How does a small protein grip a surface where greasy side chains and exposed backbone lie among arginines? This site on octanoyltransferase from Synechococcus sp. poses that problem: burying hydrocarbon pays, but stripping water from polar groups costs energy unless they find new partners. The structures here are computed predictions, and every outcome comes from evaluating their interfaces rather than from measurement.

The target sequence is: MPRPIGNLETTTDSGTGSAAFLFQPAHLVPFVQAWTWQRLWQERLLKGADSGGDPPPEAVWLLQHPPCYTLGRGASEDHLLFDPEHPPAPLHRIDRGGEVTHHAPGQLVIYPVLDLHRHRTDLHWYLRQLEQVVIDVLAALGLRGERIEGLTGVWLDQCKVAAIGVGCRRWITQHGVALNVNCALEGFESVVPCGLAGRAVGCLSDWCPGLHVSEVQPLVCDALAARFGLCLEPNADAAIAEGRCW

The starting minibinder, 65 residues long, is: MEERFLATITRLGIERKVEISAEEKQRILDKVDRITVDEKGTLIYHAEIKDDDGNLIRITLKKIQ

Structure prediction before any mutation:
């Protein structure tokens, strides 16, 4: 039988993963701070690509936000059910695709900052991979997550449980997934979710009572590692996440 | 048959929509630095340039049909 790719088992392990830092801040992270972390890491990856040296590691943030609303580029303010000059929580206008969405504690937010040249330079593929990560996580919880043709995101029983809004700059990804784990859904009453009038928003705790974000995070790590071939390095220094020392 | 693209050009708050050819698409793509995907899965290509007076010109490309 031919030997596995790479060295024999006696010398080098498979080397199967592309190195990525995993950041899991325990506190709620203000939206603008997490957005800044992503931009700084994108700049790091862009500079590494331009230098021709060893590529820097990619990054993944798993975190939660305090209550806020985000409004994507070109989104209609008609989907806001409040005065945008007096929002019930901070309103951020951002450079992702898609319409308005809401973040709140109990929603797990997943921000992969990947260089798609190391994976596949296809943003549709990337979006569908993130949907599949969520579907894999739901399967590990005994739930059947589904896609709806013509829409982004992941659904349980016609309720949207994960919103996905992505983009890239020179193939370095930004933004990602918002998965409703055990969040209050009242804040979604102030918006037409993602421009999807007539469709409900759901939360995983309705199917899995008592489920907390901390139980879901390792499932997300496993799914991301499998779907993107990542070797995740946990517990990275907060100064590294903040761009002060890399 | 070539794919058809709609360019949306915004300057000084005025939006203009122009259907462009594949050749015109490539010239705009050379200036694109961001790509997003809307809630229906459509790719949107974004470019921002400035005119001679420093005013922002925002260009997006979207495939039609």
């Amino acid at each position: 039988m031919p030997r596995p790719i790479g060295n024999l088992e006696t010398t080098t392990d498979s080397g199967t993963g592309s190195a990525a830092f995993l950041f899991q801040p325990a506190h709620l992270v203000p939206f603008v701070q997490a957005w800044t972390w992503q931009r700084l890491w994108q700049e790091r990856l862009l500079k590494g690509a331009d230098s021709g040296g060893d590529p820097p590691p990619e990054a993944v943030w798993l975190l939660q936000h305090p209550p806020c609303y985000t409004l994507g580029r070109g989104a209609s303010e008609d989907h806001l059910l409040f005065d945008p000059e007096h929002p019930p929580a901070p309103l951020h206008r951002i450079d992702r695709g898609g319409e308005v969405t809401h973040h709140a504690p109990g929603q797990l937010v997943i921000y992969p900052v990947l260089d798609l040249h190391r994976h596949r330079t296809d943003l549709h593929w990337y979006l569908r991979q993130l949907e599949q990560v969520v579907i894999d996580v739901l399967a590990a919880l005994g739930l059947r997550g589904e896609r709806i043709e013509g829409l982004t995101g992941v659904w349980l029983d016609q309720c949207k449980v994960a919103a996905i809004g992505v983009g890239c700059r020179r193939w370095i990804t930004q933004h990602g997934v918002a998965l409703n784990v055990n969040c209050a859904l009242e804040g979604f009453e102030s918006v037409v979710p993602c421009g999807l009038a007539g469709r409900a928003v759901g939360c995983l705790s309705d199917w899995c009572p008592g489920l907390h974000v901390s139980e879901v995070q390792p499932l997300v790590c496993d799914a991301l590692a499998a779907r993107f071939g990542l070797c995740l390095e946990p517990n990275a220094d907060a100064a590294i996440a903040e761009g002060r020392c890399w | 048959m070539e794919e058809r693209f709609l360019a949306t050009i915004t300057r000084l708050g005025i939006e203009r929509k122009v259907e462009i050819s594949a050749e015109e698409k490539q010239r705009i793509l050379d200036k694109v630095d961001r790509i997003t995907v809307d809630e229906k899965g459509t790719l949107i290509y974004h470019a921002e340039i400035k005119d001679d007076d420093g005013n922002l010109i925002r260009i997006t490309l979207k495939k039609i049909q």

Each mutant is made from the template, the best binder so far, and compared with it.

## K40E

Is predicted binding diminished in the K40E mutant? No, it is undiminished. Lysine or glutamate, this binder loop residue only grazes the target's G150 and T152, which may be why reversing its charge matters little. The template keeps K40.

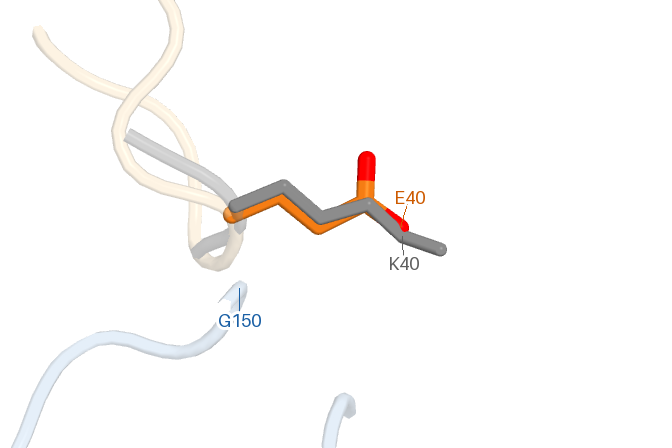
K40E beside target G150, with the old side chain in gray, the new in orange and the target in blue. These views use one predicted model apiece and draw its polar contacts as dashes; only those that persist from model to model count as bonds in the text.

## I35W

Does I35W retain, exceed or fall short of the template's predicted binding? It falls far short. In the binder's third strand, I35 nestles against target L123, C168 and W171 and forms a backbone hydrogen bond with C168. Tryptophan yields no reliable pose, perhaps because its double ring is too large here. I35 stays.

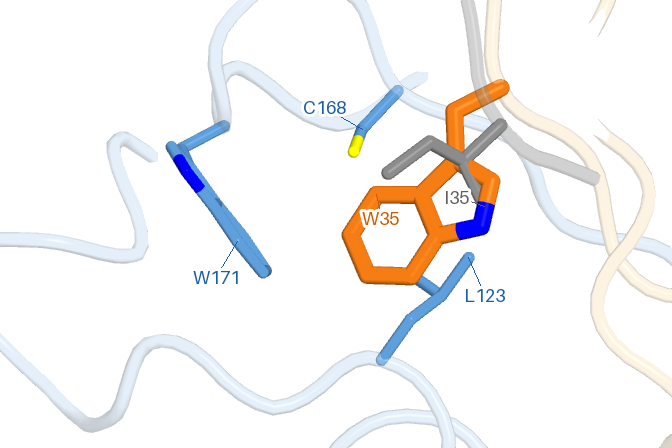
I35W with target L123, C168 and W171.

## L43F

After L43F, is the binder predicted to bind more or less avidly? Less avidly, it seems. L43, in the binder's fourth strand, rests on target L123 and H124. The mutant cannot be placed with confidence, so a poor fit of the rigid ring is only an inference. Leucine is kept.

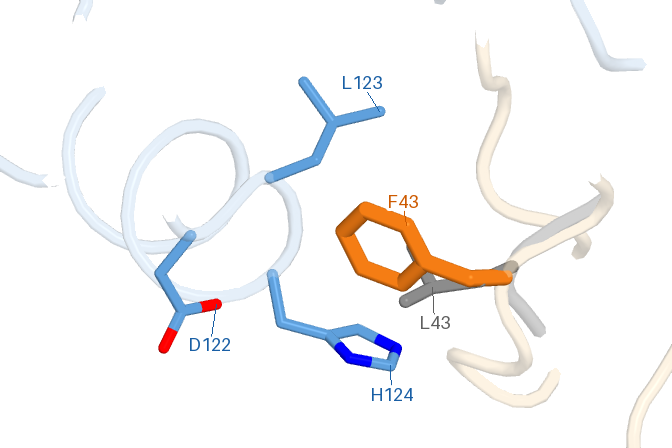
L43F laid onto the earlier pose, with target D122, L123 and H124.

## I35Y

If we make I35Y, do we lose predicted affinity? No, affinity is kept. Tyrosine preserves the backbone bond to target C168 and the packing against C168 and W171, but gives up L123. Elsewhere, binder D33 gains a salt bridge to target R169. A single ring apparently fits where tryptophan does not, but the template keeps isoleucine.

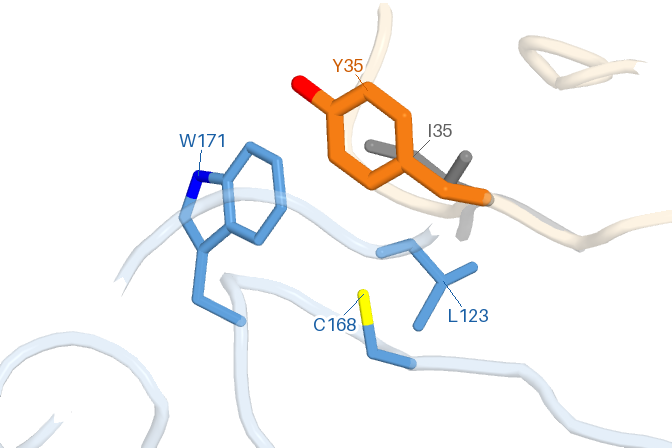
I35Y with target L123, C168 and W171.

## D33R

Is computed binding diminished by D33R? Yes, greatly. D33, in the binder's third strand, pairs its backbone with that of target R170, whereas the mutant has no dependable pose. Arginine could make the same backbone bond, so the likelier trouble is positive charge beside target R169 and R170. D33 stays.

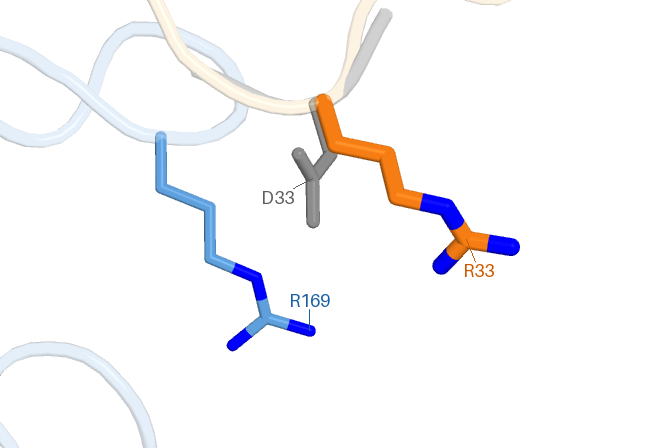
D33R beside target R169.

## V37N

Does V37N retain, exceed or fall short of the template's modelled binding? It falls short. V37 extends from the binder's third strand onto target L123, L127 and V166. Asparagine gives no trustworthy pose, plausibly because these nonpolar side chains offer its amide no hydrogen bonds. Valine remains.

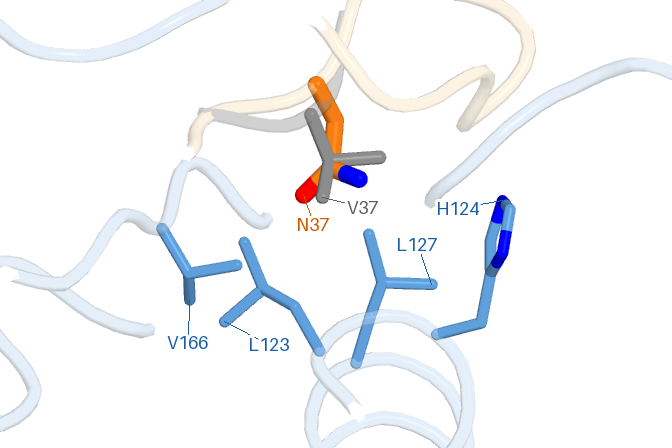
V37N laid onto the earlier pose, with target L123, H124, L127 and V166.

## R34Y

After R34Y, is binding expected to be more or less avid? More avid, it seems. R34, in the binder's third strand, sits near the like charge of target R73. Tyrosine packs against target R73, D95, G167, C168 and R169, and hydrogen-bonds to Q174 and the D95 backbone. Both reduced repulsion and new contacts may contribute. This mutant becomes the template.

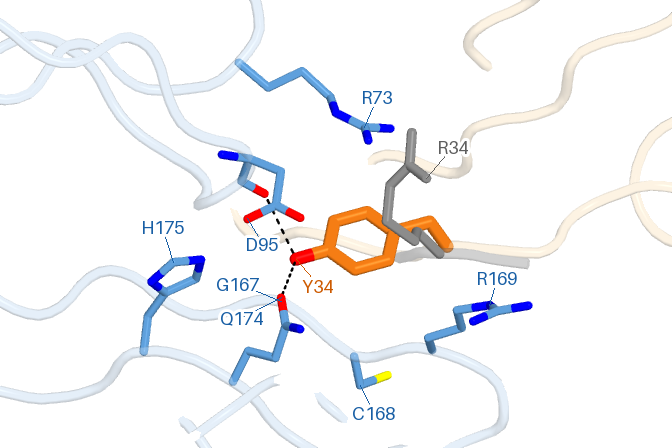
R34Y among target R73, D95, G167, C168, R169, Q174 and H175.

## K40S

If we make K40S, do we lose computed affinity? No, it holds. Serine, like lysine, only skims target R128, G150 and T152, again suggesting that this loop side chain contributes little in this pose. The template is unchanged.

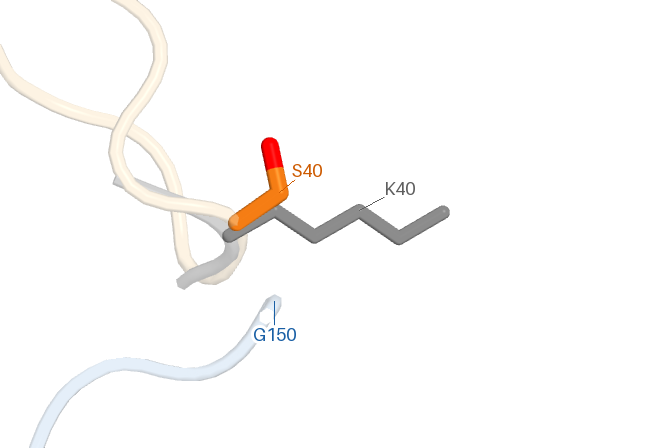
K40S beside target G150.

## G41A

Is predicted binding diminished in the G41A mutant? No, it is enhanced. This binder loop glycine lightly brushes target H124, R128 and T152, and alanine adds a faint touch on L127. Elsewhere, binder E48 gains a salt bridge to target R73. The local contacts hardly explain the gain, though alanine may stiffen the loop. The template now carries R34Y/G41A.

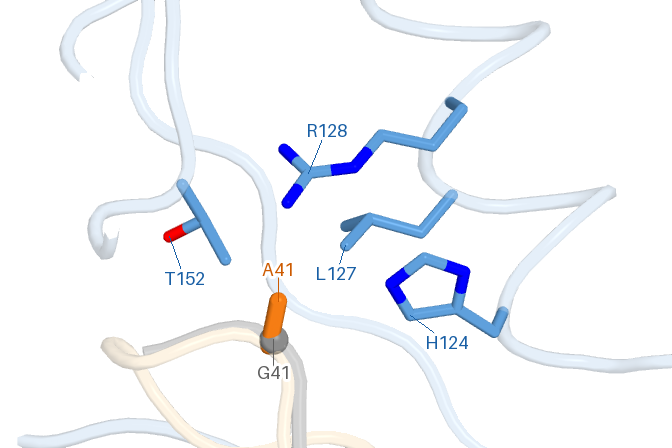
G41A with target H124, L127, R128 and T152.

## Y34R

Does Y34R retain, exceed or fall short of the template's predicted binding? It far exceeds it. Restoring arginine gives up tyrosine's hydrogen bonds to target D95 and its packing, and places a like charge near target R169. However, the pose shifts and the binder's first helix engages: Q26 hydrogen-bonds to the backbone of target T121, while L29 packs against target W171 and D30 hydrogen-bonds to it. Binder T36 and L43 leave target G97 and L123, respectively, and binder E39 loses its backbone pairing with target T152.

The gain probably reflects the new pose, since arginine's own contacts do not explain it. The preference at position 34 has reversed with A41 present. This mutant, carrying only G41A, becomes the template.

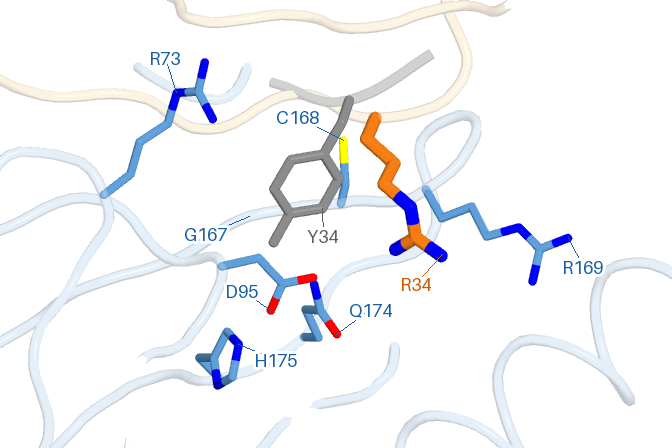
Y34R among target R73, D95, G167, C168, R169, Q174 and H175.

## D38S

After D38S, is modelled binding more or less avid? Apparently neither. D38, in the binder's third strand, lies against target G97 and hydrogen-bonds to the G98 backbone. Serine scarcely reaches G98, but binder E39 gains packing on target G150 and escapes the like charge of target E131, which may compensate. The template keeps D38.

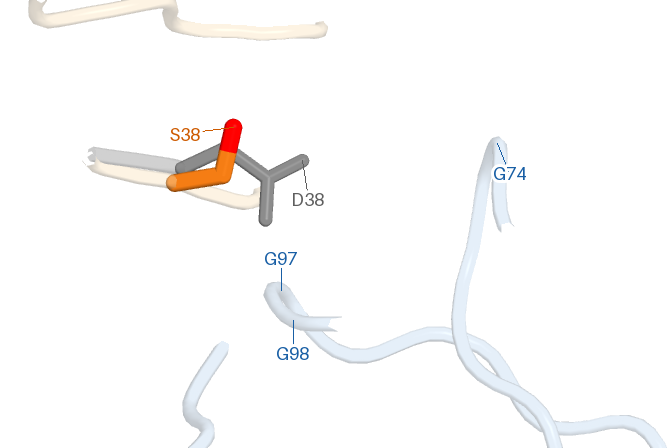
D38S with target G74, G97 and G98.

## L43K

If we make L43K, do we lose predicted affinity? Yes, it falls steeply. Leucine leans on target H124, whereas lysine finds no lasting partner. Binder D33 loses its salt bridge to target R169 and binder D38 its hold on G97 and G98, although bonds form to target T121 and T152. Together with L43F, this suggests a need for moderate, nonpolar bulk. L43 stays.

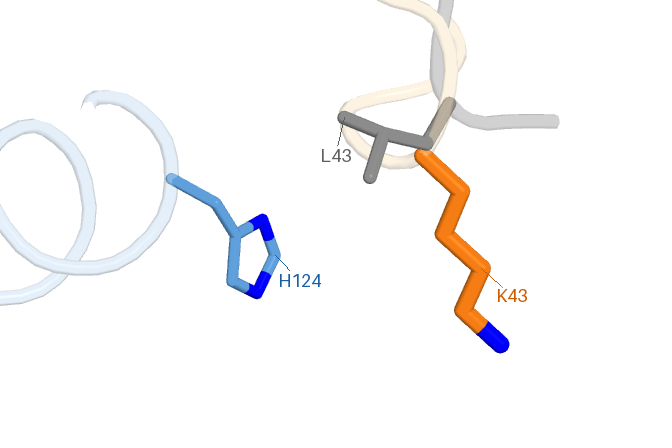
L43K beside target H124.

## E39A

Is computed binding diminished by E39A? Yes, severely. E39, in the binder's third strand, hydrogen-bonds to target H124 and T152 and forms a salt bridge with R128, despite nearby E131. Alanine offers only packing and backbone pairing with T152. Binder D38 also loses its contacts, but D38S tolerates that, so the missing carboxylate is the likelier cause. E39 is kept.

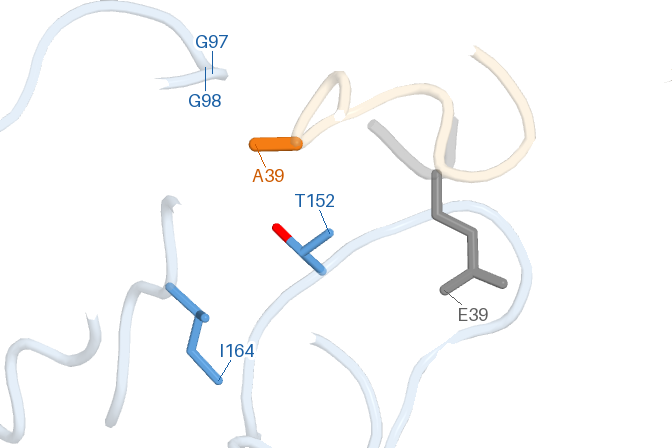
E39A, with the old binder laid onto the new pose, near target G97, G98, T152 and I164.

## E39K

Does E39K retain, exceed or fall short of the template's expected binding? It falls far short. Lysine lies against target G98 and bonds to T152 through its backbone, abandoning glutamate's links to target H124 and R128. Binder H46 also leaves target R73. Since a long positive side chain fares poorly too, negative charge appears important here. The template stands.

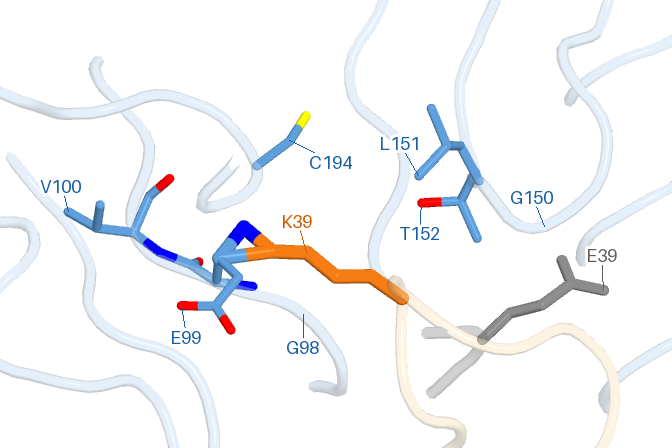
E39K with target residues including G98, E99, G150 and T152.

## D30L

After D30L, is the binder predicted to bind more or less avidly? Far less avidly, it seems. D30, in the binder's first helix, hydrogen-bonds to target W171, while leucine makes no stable contact. Binder Q26 and L29 also lose their holds on target T121 and W171. Binder V37 gains a backbone bond to target V166, but that apparently cannot replace the helix contacts. D30 stays.

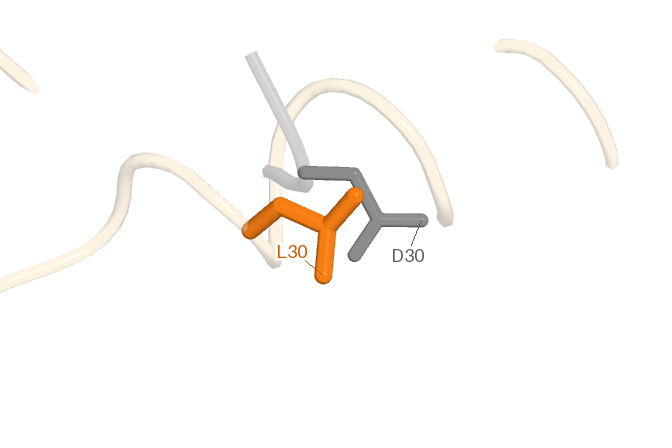
D30L, with the old binder laid onto the new pose and no target residue close enough to draw.

## What this target wants

The best design comes from the Y34R step. It differs from the start only by G41A, yet is predicted to bind far better: MEERFLATITRLGIERKVEISAEEKQRILDKVDRITVDEKATLIYHAEIKDDDGNLIRITLKKIQ

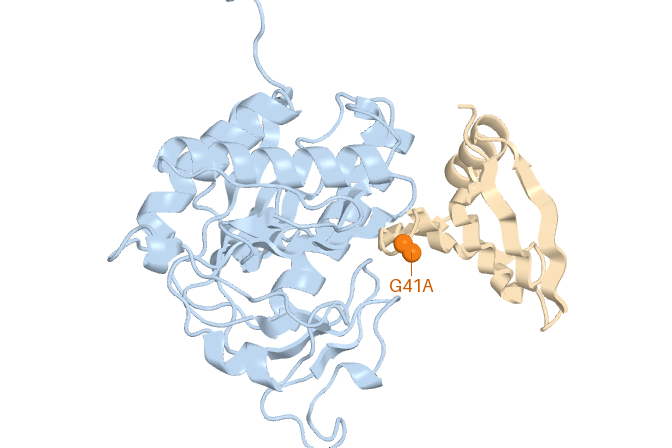
The final complex, with the target pale blue, the binder pale orange and the G41A side chain as orange spheres.

The predictions favor a binder strand that pairs with the backbone of target C168 and R170 and lays nonpolar side chains, I35 and V37, across target L123, L127 and W171. Binder L43 covers target H124. Around this core, they favor acidic binder residues with specific target partners: D30 with W171, D33 with R169, and E39 with H124, R128 and T152. Alanine is preferred to glycine at binder position 41 and, alongside it, arginine to tyrosine at 34.

In the templates tested, the binder tolerates tyrosine at 35, serine at 38, and serine or glutamate at 40. The predictions disfavor tryptophan at 35, asparagine at 37, phenylalanine or lysine at 43, positive charge at 33 or 39, and nonpolar replacements for the carboxylates at 30 and 39.